The target is a bacterial FUR family transcriptional regulator.

Target sequence: MKRKNADGKTKLTKNQALVLKILTKASQPLGAYAILDKLRSHGFNAPLTVYRALEQLAGQGLVHKIESLNSWTTCCGDHHANSPVFEICNDCGNVTEQFDRELVKSLNSMSERSGFIPDRSIIEIHGRCDDCGTDAKWKVKI

Starting antibody Fv, with heavy (H:) and light (L:) chains each numbered sequentially: VH: QVQLVQSGAEVKKPGASVKVSCKASGYDFSAYAIHWVRQAPGQGLEWMGYILSEDDLIKYNEKFKGKATMTSDTSASTAYMELSSLRSDDTAVYYCARDSPLGQGFAYWGQGTTVTVSS VL: DIVMTQSPSTLSASVGDRVTITCKASQSIDDYLAWYQQKPGKAPKLLISDASTLQSGVPSRFSGSGSGTEFTLTISSLQPDDFATYFCQQYYDLPWTFGQGTKLEIK

Computed backbone of the complex, before any changes:
């Protein structure tokens, strides 16, 4: 009956599993009200119920909040880092999740020099994806 | 800093309509719902519904379906509520409000718009 | 609709008094309850969320308790600024509903 954290022995509540399923099927990040709307037939009637499920899923590393959009997306890969990098297309809304161990090490080293202990890092890059831009080399055009 | 600024007071005759505006600033307007709450003179607060412009999600309190129409203009960061076929019992202060970041009650309120309906 | 019933409707008290306002829900709402303060001509101000969580900038003399169907707002030592109308609100199920209010008056 006891739940385990996301380190490999996780058991989700019914609400958490439903929210995760919706986010896994979504092509874009979803906010709490959009998730609520999609889950009304399962007895979801309050944004707070969705937010509480999202917080638990995020604490287990199963979803990430896109702070600039107030929206949530699933993890794309097998990573439990608290420092993913999100590339957000301003034209189509597509979000690409990236993870770079060297970037994380650099951020941690910077924090250690000041004696700061980070809980999490938020790295969001806004721009245009390949499909919406002319190409990935736009910054070198003549 | 989140701020909601509403349009000014309105005096209307029965049968007219009125459109109240709520201009938001200090956050991503499309990412959060705007709620509408009314308070008739000497009465308590009544939740009227919400609109989330990003997904065009609108929910009405059934009591106000057909009376209120909620819309928004994302480019202007502004929510609107139109009241139709006004009657004297539509006289009230109308507030726009936004949730706290985790949906834990209404942390942000507009200043209110007084709508007075009298013949 | 979930009916929120406040008691008392009016409460007379003096500066320094301890006051308690009660809110009862017609069904369980877990801790999905907020308390608001409203002064004449102004919008409501959120004081407490999730039944007991004090909002930033709200004086510590305010506290909330309860879960399920019965909730209380307590002001431990009234100040002149606390004379206002207080509302509870549930956000457990649509439509969101408010209590009818408790007017706190100077004795």

Every structure and every effect on binding described here is a computational prediction, not a measurement.

## Mutant 1: L:Y91->F

L:Y91 in CDR-L3 rests against target L48, and the mutation removes its hydroxyl. The mutant ranks level with the starting design, which remains the baseline. The phenylalanine loses the L48 packing and only grazes target A46, suggesting that neither that packing nor the hydroxyl matters much.

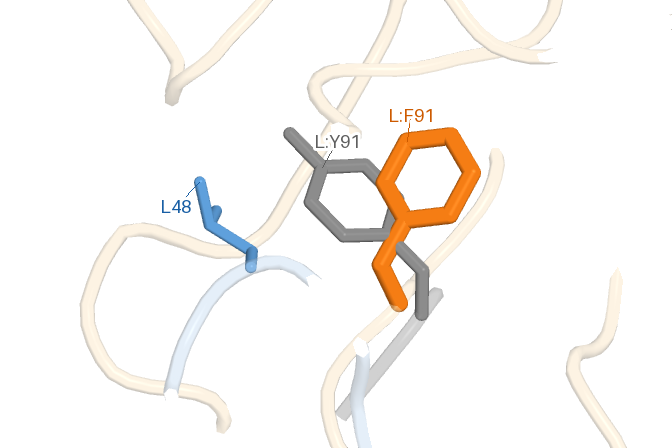
L:Y91->F is shown beside target L48, with the old side chain in gray, the new one in orange and the target in blue. Throughout, dashed lines are the polar contacts of just the one model drawn; the text follows the consensus of the predictions, so the two can differ.

## Mutant 2: L:D50->W

Tryptophan replaces L:D50, a CDR-L2 aspartate that forms a salt bridge with target R52. This mutant ranks far worse than the baseline and is dropped. No reliable complex is predicted, probably because the bulky, neutral ring cannot balance the arginine's charge and may crowd the site.

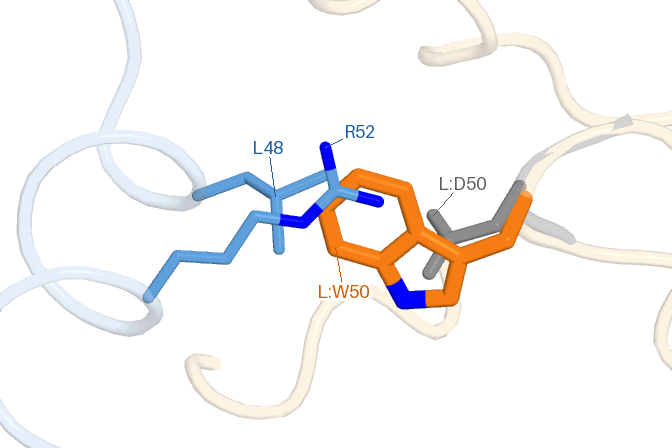
L:D50->W is overlaid on the baseline pose near target L48 and R52.

## Mutant 3: H:Y32->N/H:L52->I/L:D31->Q

H:Y32 in CDR-H1 lies against target N70, H:L52 in CDR-H2 brushes target Y33 and A34, and L:D31 in CDR-L1 forms a salt bridge with target R52. The combination ranks far worse, and the baseline stands. Its placement on the target is uncertain. Losing the aromatic ring or the negative charge could be responsible, but the effects of the three mutations cannot be separated.

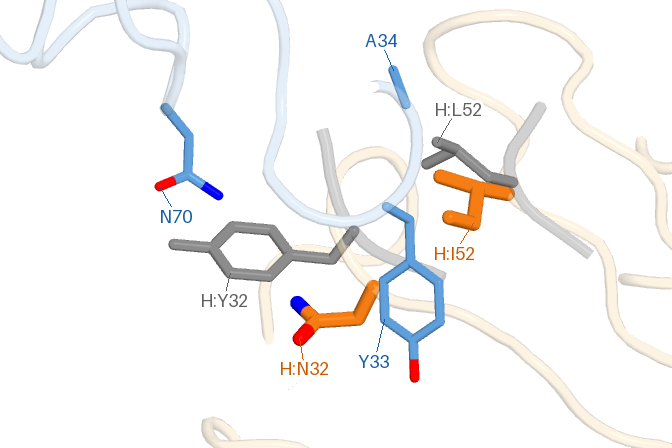
H:L52->I and H:Y32->N appear with target Y33, A34 and N70.

## Mutant 4: H:G103->W

H:G103 in CDR-H3 makes only faint contact with target L48 and Y51. With tryptophan here, the design ranks worse and is not kept. The new ring lies against target Y33, P47 and Y51 and hydrogen-bonds to Y33, while L:D93 loses its hydrogen bond to target N45. Accommodating so large a residue may shift the interface at a cost that outweighs the added contacts.

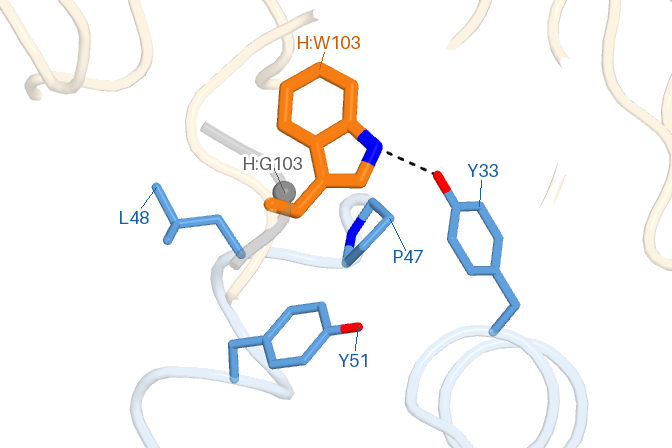
H:G103->W is shown among target Y33, P47, L48 and Y51.

## Mutant 5: H:A33->V

Valine enlarges H:A33, a CDR-H1 residue that sits against target Y33. The ranking is essentially unchanged, so the baseline keeps alanine. Valine touches the same tyrosine, and the position appears to accept either small nonpolar side chain.

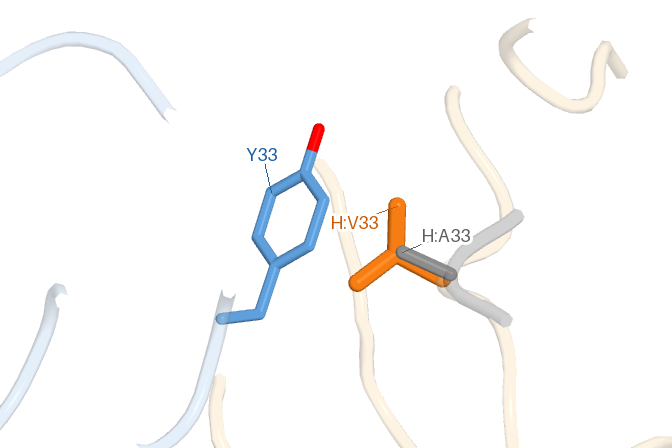
H:A33->V is shown next to target Y33.

## Mutant 6: H:A31->K/H:G103->S/H:Q104->E

H:A31 in CDR-H1 makes a backbone hydrogen bond to target N70. In CDR-H3, H:G103 grazes target L48 and Y51, and H:Q104 grazes L48. Together the mutations rank far worse, and none is retained. The prediction yields no dependable arrangement of the complex. Serine may restrict a loop shape that glycine allows, or glutamate may sit poorly near the nonpolar leucine, but this mutant isolates neither effect.

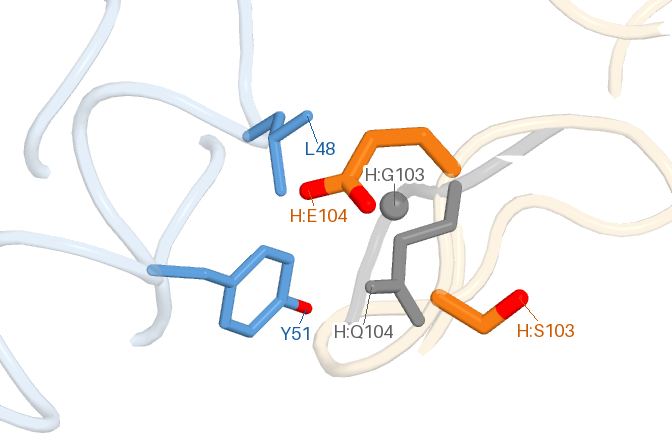
H:Q104->E and H:G103->S are superimposed on the baseline pose with target L48 and Y51.

## Mutant 7: H:D99->I

H:D99 in CDR-H3 hydrogen-bonds to target Y33. Isoleucine in its place ranks far worse and is rejected. The antibody is no longer placed with confidence, likely because a hydrocarbon side chain cannot replace aspartate as a partner for the tyrosine hydroxyl.

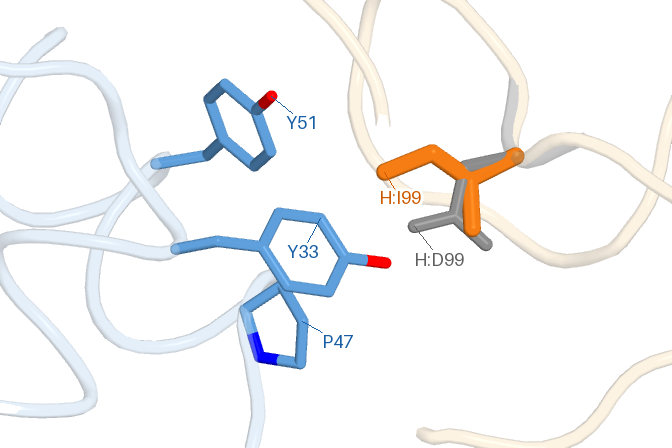
H:D99->I is overlaid on the baseline pose beside target Y33, P47 and Y51.

## Mutant 8: H:Y50->F

This mutation removes the hydroxyl from H:Y50 in CDR-H2, which packs against target Y33. The result ranks far worse, so tyrosine stays. No trustworthy pose emerges, and the baseline contact does not explain the drop, since phenylalanine keeps the ring. The hydroxyl may have a polar role beyond that packing.

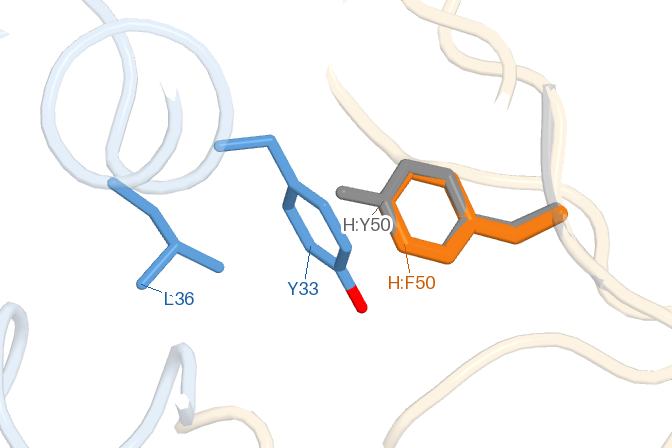
H:Y50->F is set on the baseline pose with target Y33 and L36.

## Mutant 9: H:L102->Y

H:L102 in CDR-H3 leans on target Y51. The tyrosine mutant ranks better and becomes the baseline. H:Y102 meets the same target residue, and its broad aromatic ring may fit that surface more closely than leucine does.

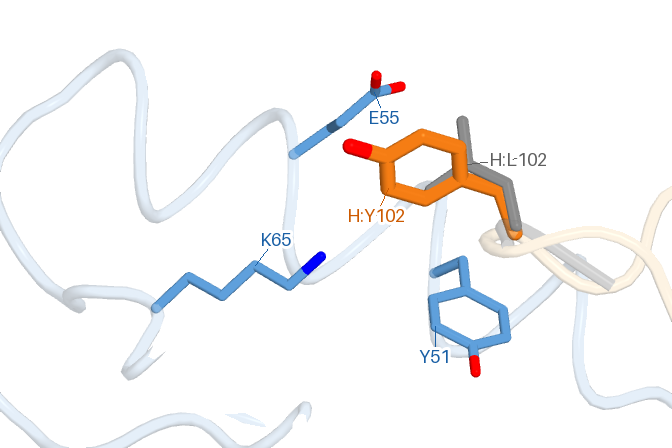
H:L102->Y appears with target Y51, E55 and K65.

## Mutant 10: H:D28->T

Threonine replaces H:D28, a CDR-H1 residue in marginal contact with target S68. This design ranks better, and the baseline now carries both H:T28 and H:Y102. The threonine hydrogen-bonds to the backbone of target S68, which plausibly explains the gain: its hydroxyl can donate a hydrogen bond, whereas a charged aspartate side chain only accepts.

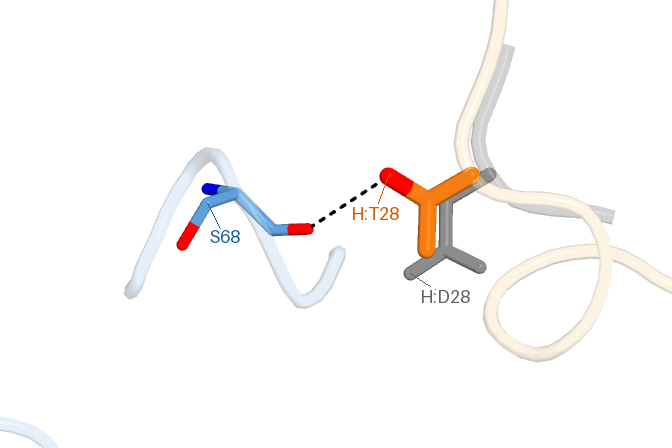
H:D28->T is shown beside target S68.

## Mutant 11: H:Y50->F/H:D99->Y/H:Y102->F

H:Y50 and H:D99 both pack against target Y33, with H:D99 also hydrogen-bonding to it, while H:Y102 rests on target Y51. The triple mutant ranks far worse and leaves the baseline intact. Its contacts cannot be assigned reliably. H:Y50->F alone causes a large drop in mutant 8 and could suffice here, though exchanging the compact acid at H:99 for a ring may add to it.

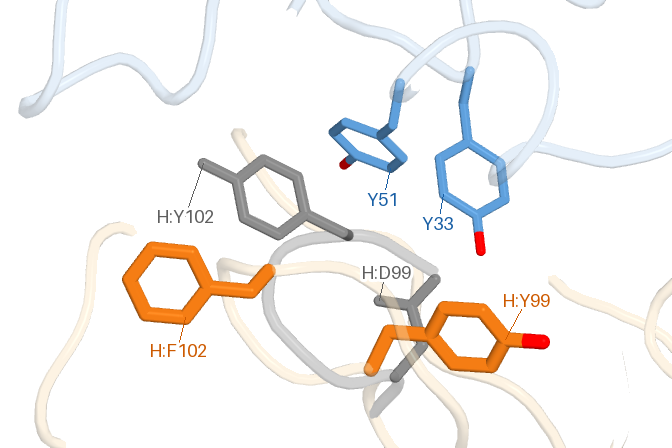
H:Y102->F and H:D99->Y are overlaid on the baseline pose near target Y33 and Y51.

## Mutant 12: L:D93->P

In the baseline, L:D93 of CDR-L3 lies against target N45. Proline at this position ranks worse and is not adopted. It still touches N45, so the contacts do not account for the result. Proline may constrain the loop backbone or offer a poorer partner for the asparagine's polar amide.

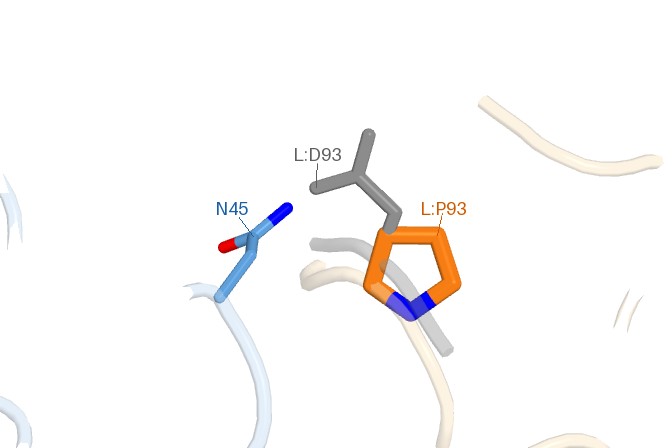
L:D93->P is shown with target N45.

## Mutant 13: H:D99->I

Isoleucine again replaces H:D99, which packs against and hydrogen-bonds to target Y33, this time alongside H:T28 and H:Y102. Once more it ranks far worse, and aspartate is retained. The complex has no well-defined pose, suggesting that the gains elsewhere cannot compensate for losing this polar partner of Y33.

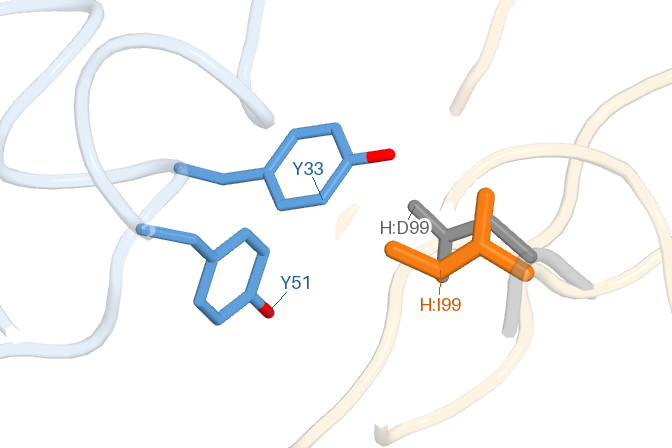
H:D99->I is superimposed on the baseline pose with target Y33 and Y51.

## Mutant 14: L:Y32->E

L:Y32 in CDR-L1 covers target A46 and L48 and hydrogen-bonds to target T49. The glutamate mutant ranks far worse and is discarded. No convincing complex is predicted. Although the positively charged target R52 is nearby, a carboxylate is probably a poor substitute for an aromatic ring on this largely nonpolar patch.

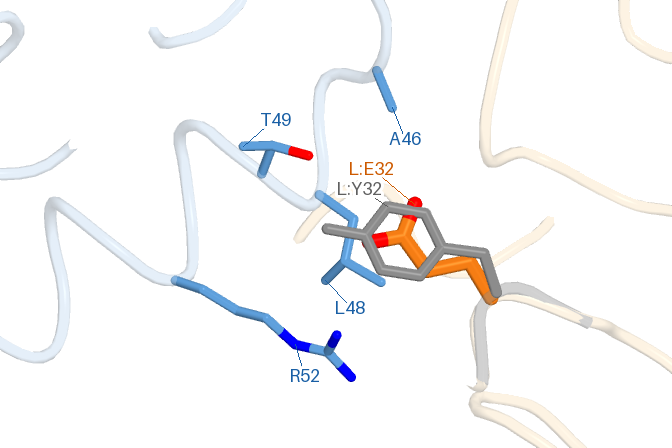
L:Y32->E is set on the baseline pose among target A46, L48, T49 and R52.

## Mutant 15: H:A31->K/H:Y102->S/L:L94->D

H:A31 touches target L69 and makes a backbone hydrogen bond to target N70, H:Y102 packs against target Y51, and L:L94 in CDR-L3 just reaches target N45. The combination ranks better, and all three mutations enter the baseline.

L:D94 forms a salt bridge with target R40, H:K31 preserves the alanine's contacts, and H:S102 only skims target L48 and Y51. Elsewhere, H:T28 loses its hydrogen bond to target S68, and H:Q104 no longer packs against target L48. The new salt bridge is a plausible source of the gain, but no mutant tests it alone. The result also suggests that H:102 need not be aromatic, and that the CDR-H3 mutations are likelier than H:K31 to explain mutant 6.

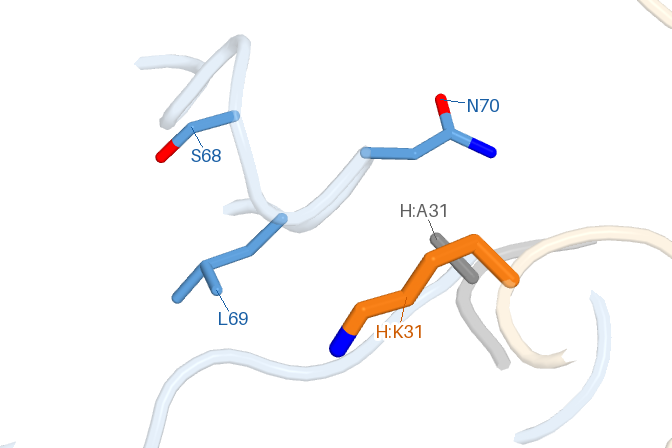
H:A31->K appears with target S68, L69 and N70.

## The resulting design

Mutant 15 is the best design overall. It carries H:D28->T/H:A31->K/H:L102->S/L:L94->D and ranks far better than the start, with an interface predicted at moderate confidence.

Its sequence is: VH: QVQLVQSGAEVKKPGASVKVSCKASGYTFSKYAIHWVRQAPGQGLEWMGYILSEDDLIKYNEKFKGKATMTSDTSASTAYMELSSLRSDDTAVYYCARDSPSGQGFAYWGQGTTVTVSS VL: DIVMTQSPSTLSASVGDRVTITCKASQSIDDYLAWYQQKPGKAPKLLISDASTLQSGVPSRFSGSGSGTEFTLTISSLQPDDFATYFCQQYYDDPWTFGQGTKLEIK

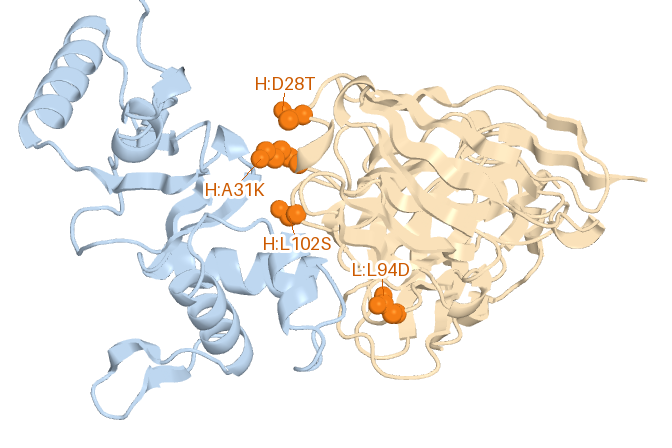
The whole final complex is shown with the target in pale blue, the antibody in pale orange and the side chains that differ from the start as orange spheres.

## What the predictions favor

The predictions favor a heavy chain that surrounds target Y33 with both packing and polar partners. H:D99 and H:H35 supply hydrogen bonds, although H:H35 is untested, and H:33 can be alanine or valine. H:50 needs tyrosine over phenylalanine, and in the final model it also hydrogen-bonds to target R40.

On the light chain, the favored pattern is tyrosine at L:32, spanning target A46, L48 and T49, together with acids facing the target's arginines. L:D31 and L:D50 pair with R52, and L:D94 pairs with R40, though only L:D50 is tested on its own. Aspartate is also preferred to proline at L:93, beside target N45.

Other positions allow more choice. L:91 accepts tyrosine or phenylalanine, and H:31 keeps its backbone hydrogen bond to target N70 as alanine or lysine. Threonine ranks better than aspartate at H:28, even though its hydrogen bond does not persist. At H:102, tyrosine ranks better than leucine, yet serine is compatible with the best combination.

The predictions argue against removing the H:Y50 hydroxyl, replacing H:D99 or L:D50 with a hydrophobic residue, putting an acid at L:32, or filling H:103 with tryptophan. Added bulk alone is no guide to predicted binding, which appears to depend most on preserving the polar partners of target Y33 and R52 and the aromatic cover over target A46 and L48.